Q: What chemical problem does this site on nicotinamidase pose for a binder?

A: It is mostly loops, mixing acidic side chains and exposed backbone with nonpolar patches. A binder has to cover the greasy parts while satisfying the polar groups beside them. All structures and binding outcomes here are computed, not measured.

Q: The target sequence is: MSTSTHPIDTPTHRALLIVDVQPTFCEGGSLPVAGGNDVAHAVASFASLHRDHYDTLVTTQDWHVDPGDHFSDEPDFVDSWPPHGVAGTEEAELHPALSELYPEVTVKKGMHAAAYSGFEAVDGDDRPLAAILREYEITDVDVVGLAESHCVKATALDAVREGLTVRVLTDLTAPVTPEQGEAARAELAAAGVQLIPSSQVAQEPSGQVPGGAPGKSSGKTVREGAGEG

The starting minibinder is: QRRFFRELSLAVFGLERMDDEERAQAYRARDLFNRVIEENPDATPSELYRLVKAAAEAASSDPRFVRMALSLLATYLMAQGR

Folding the sequences together gives this model.
Amino acid sequence: MSTSTHPIDTPTHRALLIVDVQPTFCEGGSLPVAGGNDVAHAVASFASLHRDHYDTLVTTQDWHVDPGDHFSDEPDFVDSWPPHGVAGTEEAELHPALSELYPEVTVKKGMHAAAYSGFEAVDGDDRPLAAILREYEITDVDVVGLAESHCVKATALDAVREGLTVRVLTDLTAPVTPEQGEAARAELAAAGVQLIPSSQVAQEPSGQVPGGAPGKSSGKTVREGAGEG
Amino acid sequence: QRRFFRELSLAVFGLERMDDEERAQAYRARDLFNRVIEENPDATPSELYRLVKAAAEAASSDPRFVRMALSLLATYLMAQGR
């Protein structure tokens, strides 16, 4: 199924969720995903070219301050991991390819515990992602980022549980392994997540407004974060 | 038996973007990683992490070298499909 349908009296408001596109999960990082740098560049290009398809761009980041037993000097790679996404380090920042994106919403997770889903993340005012999306009246989300088999999957499944219509843009994700990616895609499909190529979004009308009047089809981002360090 | 990382993946390390010194470090890290794996066939992930970290730190004071060796281990362990 390649199309989303909504009742006429329920307008569509769509967010792009850019999950954990950080150097820590890319080639040379602490938990590398093959193809991670290519995903970062592809996501940056897509989000820039098709910004007006989205009411809101959201980024999530692992941001570990003191996550307890999530980190270990002897990790088992099941319940405990080497340090990664350490707050304040370069590899915990958003990938440099996203440096010109200026998302409306940036949420961080895992400060003092393990966190997988972007829905465990909060913004600078400690607002959870779900509350932020409700404030923006978001009905639909497109999910991209790293890794398809892990945090992308977890975020998409939680978005379904929040009652959102969910798509994963499969060419804008990468799995840890092909086998784990296949398993994640099966689980997502079974939960009602649509798996589509990003080119399908490019063919859709942007920002339609009920009632036939010209709607907001250009989503220029306010640059409020320009002076932040 | 060095069949885990006989060839470094261009996608994993971006070898085509490295200068000669960086590539030499990457191949040294690969060789070190493979040796630890070969010498410890029954080691747990925790034991392998400790052993690779210690071996890499003994071989170089450059934290980039240590990170390369640990990135190879992380890639290997995550690919085992848990």

How do they meet?

A: From the binder's third helix, Ser46 hydrogen-bonds to the backbone of target Glu74 and Pro75, and Tyr49 lies against target Pro75, Phe77 and Pro82. From its fourth helix, Arg67 and Ser71 bond to the backbone of target Gly28 and Gly29, respectively, while Ala74, Leu77 and Met78 make nonpolar contacts. Each step alters the best design so far, called the reference.

Q: How does a binder with Tyr49Arg and Ser71Ala fare against the start?

A: It is predicted to fare worse. Arginine replaces a ring suited to the target's prolines and Phe77, and alanine lacks the hydroxyl that bonds to target Gly29. The variant has no reliable placement, and either substitution could be responsible.

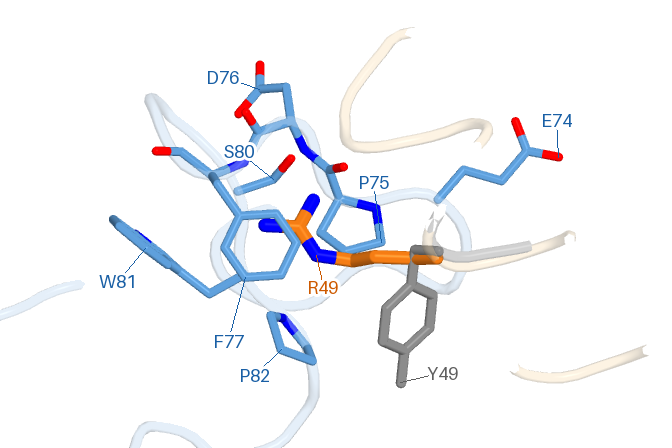
Tyr49Arg laid onto the earlier pose near target Pro75, Phe77 and Pro82, with the old side chain gray, the new one orange and target residues blue. Dashes in these pictures mark polar contacts in a single prediction; the description keeps to bonds found in a majority of the models.

Q: Is the interaction likely to be reinforced by Pro45Ala?

A: No, it is likely left as is. This third-helix proline only grazes target Pro75, Asp76 and Phe77, so alanine may give up little, though its pose is uncertain. The start remains the reference.

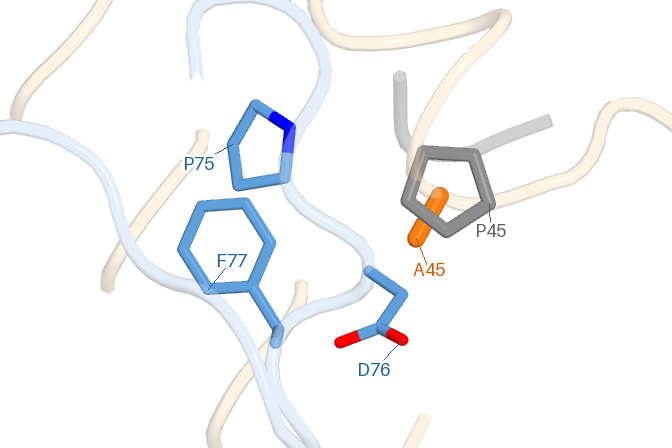
Pro45Ala beside target Pro75, Asp76 and Phe77.

Q: Does Thr75Ile reduce the binder's affinity?

A: Yes, it is predicted to. Thr75, on the fourth helix, just brushes target Pro32. Isoleucine is larger and greasier, but the variant has no dependable pose, and that faint original contact does not explain the loss.

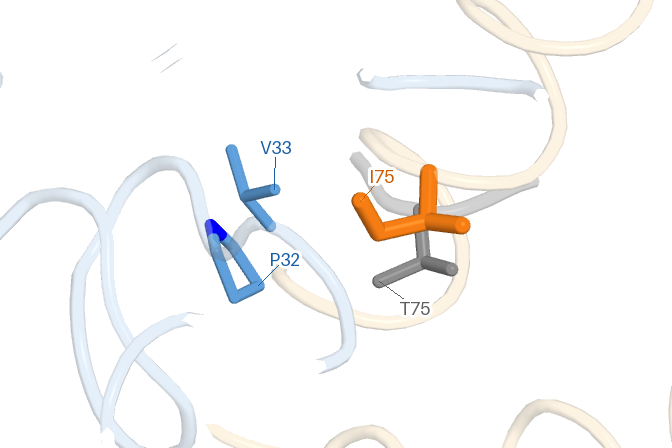
Thr75Ile near target Pro32 and Val33.

Q: What is the expected outcome of Leu77Asp?

A: Binding is likely impaired. The binder's leucine rests against target Phe77, whereas the aspartate variant cannot be placed with confidence. A carboxylate is probably costly to strip of water beside an aromatic ring.

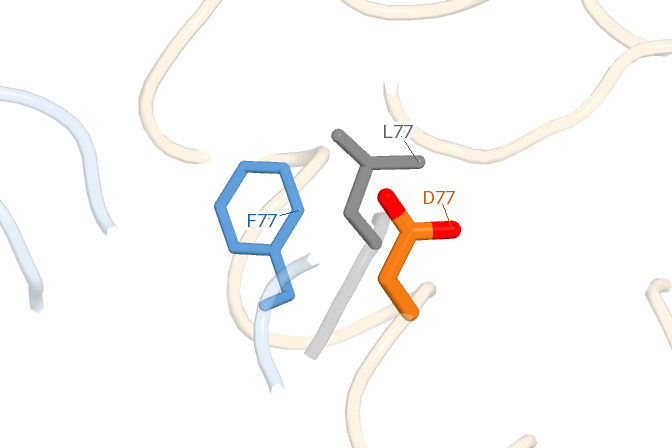
Leu77Asp next to target Phe77.

Q: Is Met78Ser a help, a hindrance or neither?

A: A predicted hindrance. The binder's methionine reaches target Leu31 and Val176. Serine is short and polar, so it presumably leaves that nonpolar patch uncovered, and no clear binding arrangement emerges.

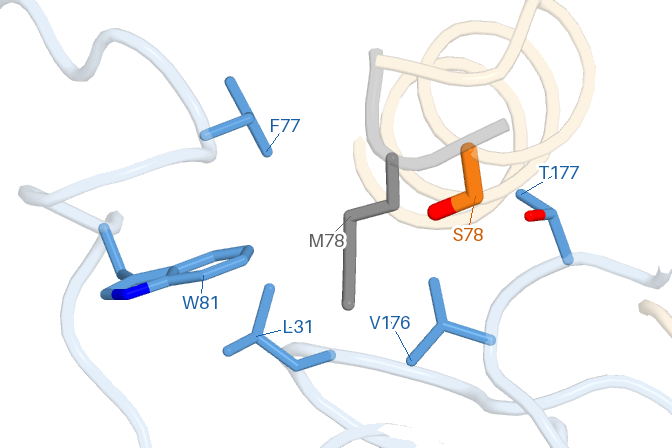
Met78Ser among target Leu31, Trp81 and Val176.

Q: How does Leu77Gly compare with the reference?

A: It fares better in the prediction and becomes the reference. Glycine keeps only a trace of the leucine's contact with target Phe77, but binder Pro45 now settles against that ring, and Val12, on the first helix, meets target Pro32 and Ala34. Binder Ser71 loses its bond to target Gly29. Removing bulk may let the binder reseat itself, which would suggest that aspartate's trouble is its charge more than the missing leucine.

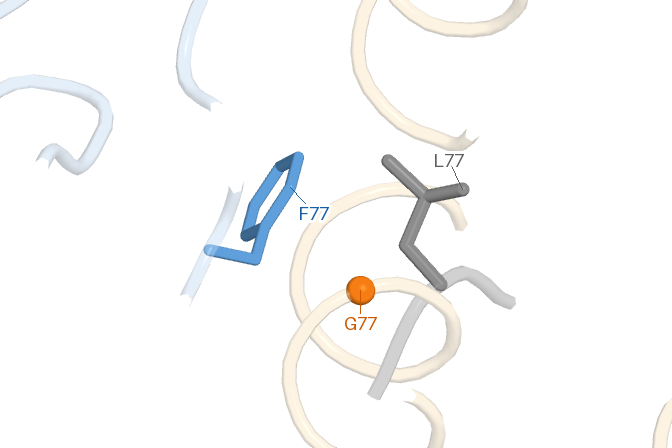
Leu77Gly beside target Phe77.

Q: Are Pro45Val and Ala74Glu together likely to reinforce the interaction?

A: No, they likely undermine it severely, leaving no trustworthy pose. In the reference, binder Pro45 contacts target Phe77 and binder Ala74 contacts target Leu31. Glutamate brings bulk and charge to a nonpolar spot, and valine reshapes the contact with the ring; their effects cannot be separated.

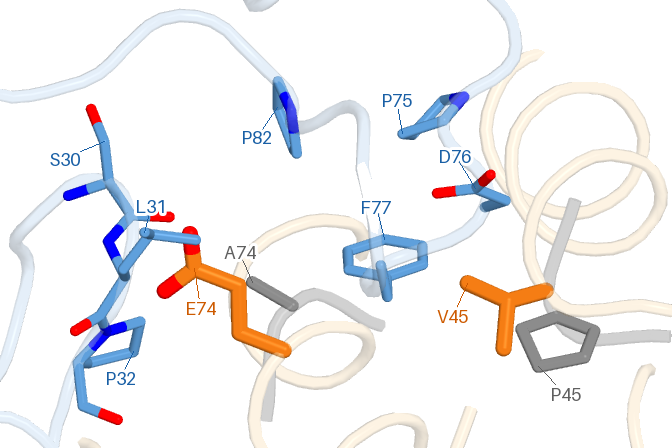
Ala74Glu and Pro45Val laid onto the earlier pose, near target Leu31, Pro32 and Phe77.

Q: Do Tyr49Leu and Ala74Gly reduce affinity?

A: Yes, the predicted drop is large, and the binding geometry becomes uncertain. Binder Tyr49 now spans target Asp73, Pro75 and Pro82, a surface leucine may cover poorly. Glycine removes the methyl group touching target Leu31 and could loosen the fourth helix. Either may contribute.

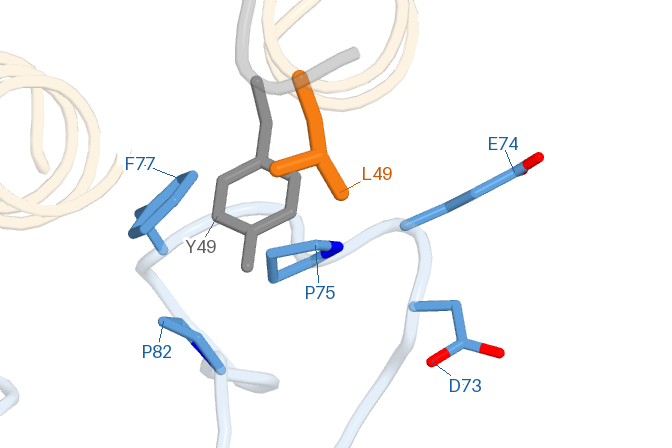
Tyr49Leu near target Asp73, Pro75, Phe77 and Pro82.

Q: What should be expected from Ala11Lys?

A: Binding is likely comparable, so the reference stays. Alanine and lysine both merely skim target Glu27 and Ala34 from the first helix, with no salt bridge to the glutamate. The bond from binder Ser71 to target Gly29 returns without an evident benefit.

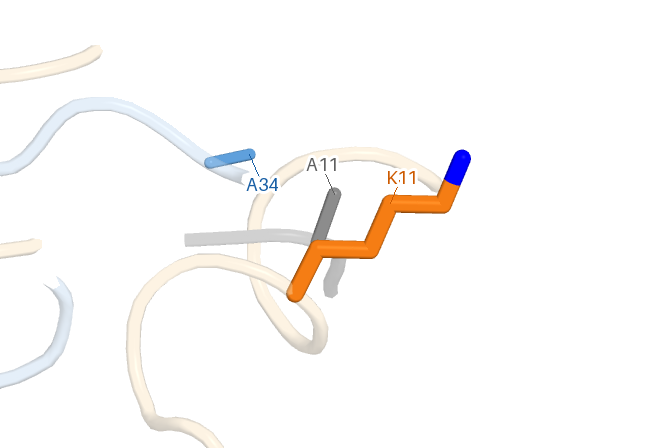
Ala11Lys near target Ala34.

Q: What is the verdict on Arg17Phe?

A: Neither help nor hindrance, as modelled, and it is not kept. This binder loop arginine lightly touches target Asn37 and Asp38; phenylalanine only brushes Asn37. Binder Ser71 regains its bond to target Gly29, while binder Val12 loses target Ala34. Tolerance of such different side chains suggests a peripheral position.

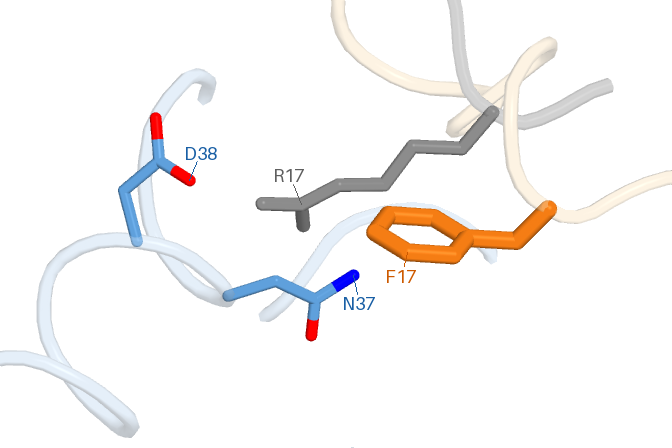
Arg17Phe near target Asn37 and Asp38.

Q: How does Ser71Gln fare?

A: Better, by the prediction, making it the new reference. The serine sits against target Pro32, whereas glutamine lies against target Gly28 and hydrogen-bonds to the backbone of Gly28 and Gly29. Its longer reach seems to suit a loop whose glycines leave the backbone accessible. The gain comes despite binder Val12 easing off target Ala34, and binder Ala74 off target Leu31.

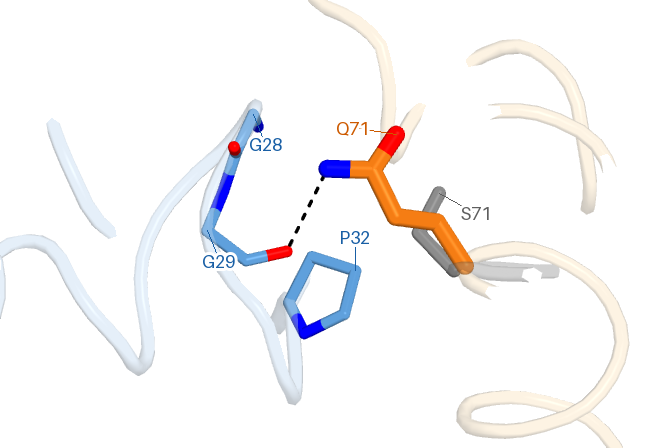
Ser71Gln with target Gly28, Gly29 and Pro32.

Q: Is the interaction likely to be strengthened by Arg67Glu with Ala74Lys?

A: No, it is likely much weakened, with no settled pose. Binder Arg67 bonds to the backbone of target Gly28 and forms a salt bridge with target Glu91; glutamate would put like charges together. Binder Ala74 lies close to target Ser30, Leu31, Phe77 and Pro82, where lysine may not fit. Both explanations are plausible.

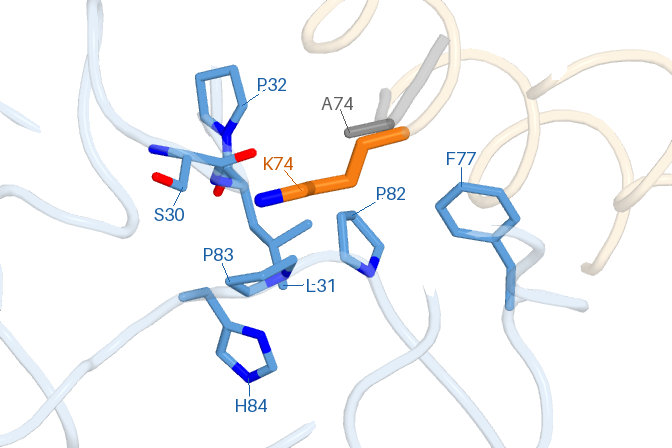
Ala74Lys laid onto the earlier pose, among target Ser30, Leu31, Phe77 and Pro82.

Q: Do Phe13Gly and Arg67Tyr lower affinity?

A: Yes, sharply in the prediction, and the complex is poorly defined. Tyrosine cannot reproduce the salt bridge to target Glu91. Binder Phe13 only grazes target Glu27, but glycine could destabilize the first helix. Losing Arg67 is common to this step and the previous one, which points to it without isolating it.

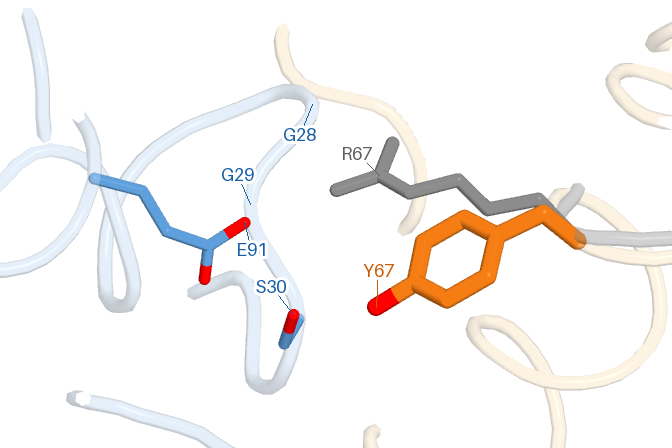
Arg67Tyr laid onto the earlier pose near target Gly28, Gly29 and Glu91.

Q: What is the expected result of Ala11Lys with Phe13Leu?

A: Binding is likely improved, and both are carried forward. Lysine keeps a faint contact with target Glu27 but leaves Ala34, while position 13 trades a light touch on target Glu27 for one on Gly28. Elsewhere, binder Val12 recovers target Ala34 and binder Leu73 meets target Phe77, so the benefit may be indirect. Lysine alone makes little difference on an earlier reference, but leucine is never tried alone, so the credit stays with the pair.

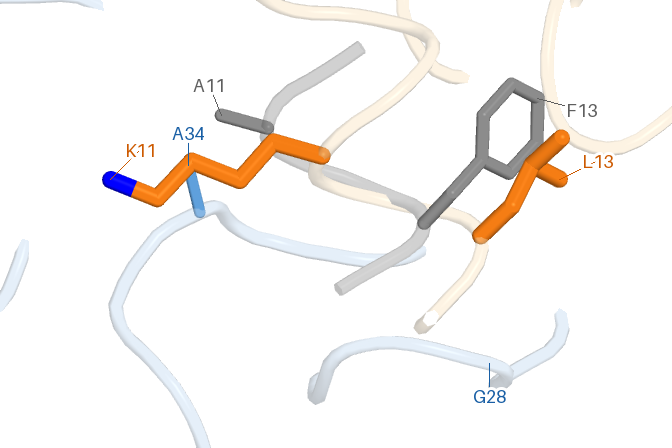
Ala11Lys and Phe13Leu near target Gly28 and Ala34.

Q: Does Pro45Asp help, hinder or do neither?

A: It is predicted to hinder. Like the proline, aspartate sits against target Phe77, so the contact survives but its chemistry changes. A negative charge beside that ring, and near target Asp76, is probably unfavorable.

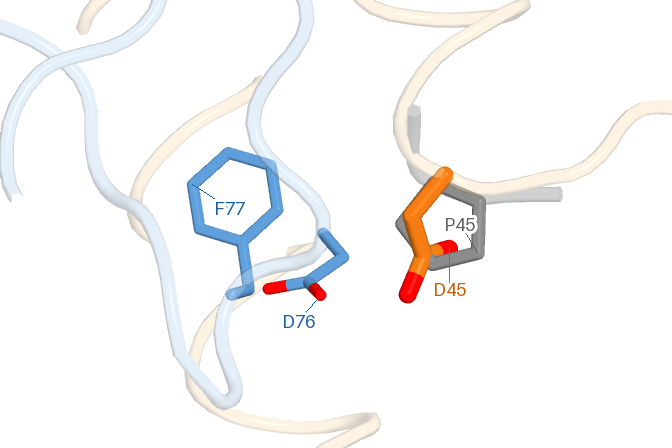
Pro45Asp beside target Asp76 and Phe77.

Q: How does Pro45Glu compare with the reference?

A: It is predicted to fare far worse. Proline's nonpolar contact with target Phe77 gives way to a variant with no convincing placement. The longer acid may add crowding to the same charge problem, consistent with small, neutral alanine being tolerated earlier.

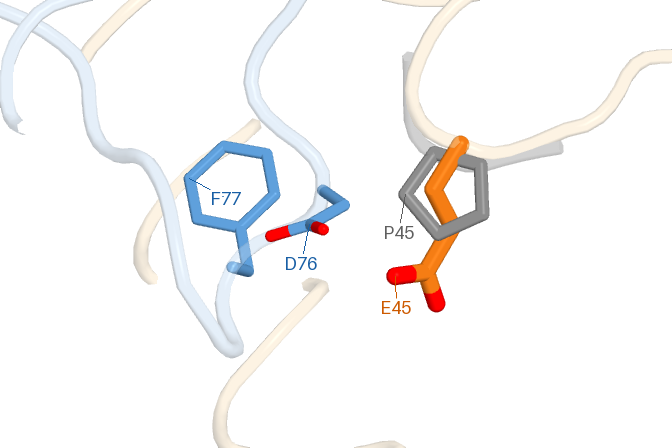
Pro45Glu laid onto the earlier pose beside target Asp76 and Phe77.

Q: Is Leu73Met likely to reinforce the interaction?

A: Yes, likely so, and it is kept. This fourth-helix methionine touches target Phe77 more lightly than leucine does. Binder Tyr49 now reaches that ring, however, and the backbone of binder Gly81 hydrogen-bonds to target Gln180. A flexible, unbranched side chain may give its neighbors room to settle.

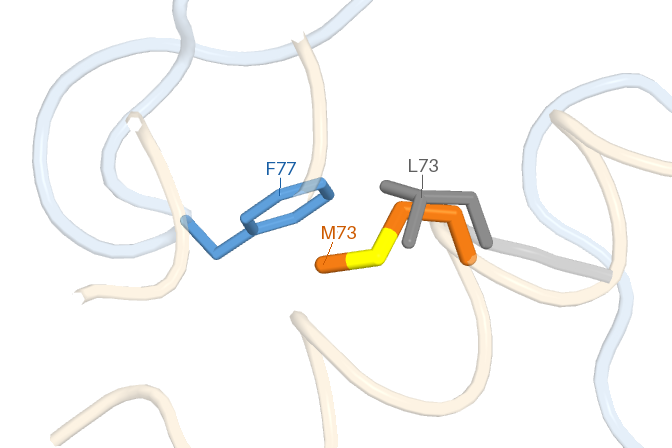
Leu73Met next to target Phe77.

Q: Which design comes out best overall?

A: The one combining Ala11Lys, Phe13Leu, Ser71Gln, Leu73Met and Leu77Gly. It is predicted to bind far better than the start, with a confidently modelled interface.

Its sequence is: QRRFFRELSLKVLGLERMDDEERAQAYRARDLFNRVIEENPDATPSELYRLVKAAAEAASSDPRFVRMALQLMATYGMAQGR

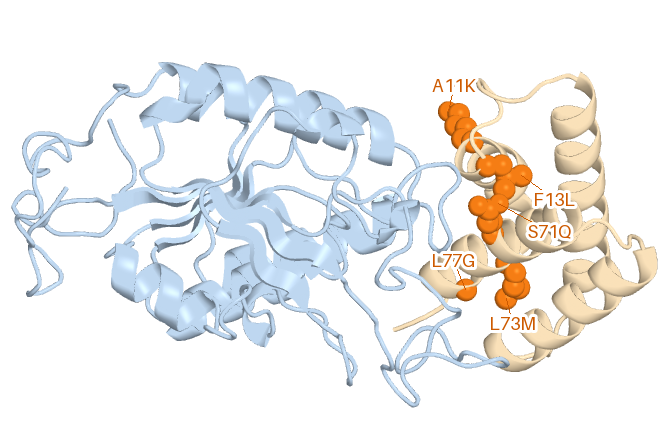
The final complex, with the target pale blue, the binder pale orange and side chains that differ from the start as orange spheres.

Q: What does this target want from a binder?

A: The predictions favor nonpolar cover without crowding around target Phe77: binder Pro45 and Tyr49 against the ring, glycine at 77 and methionine at 73. Binder Met78 covers target Leu31, Trp81 and Val176, while binder Val12 meets target Pro32 and Ala34.

Around these, they favor polar groups that reach the target's backbone: binder Gln71 to Gly28 and Gly29, Arg67 to Gly28, and Ser46 to Glu74, Pro75 and Asp76. Binder Arg67 and Arg50 also pair with target Glu91 and Glu74, respectively, and the backbone near the binder's C-terminus bonds to target Gln180. Val12, Ser46 and Arg50 are never varied, so their importance rests on modelled contacts alone.

The predictions disfavor acids at binder positions 45 and 77, serine at 78 and isoleucine at 75. Replacing binder Tyr49, Arg67 or Ala74 also looks best avoided, although that evidence comes only from paired substitutions.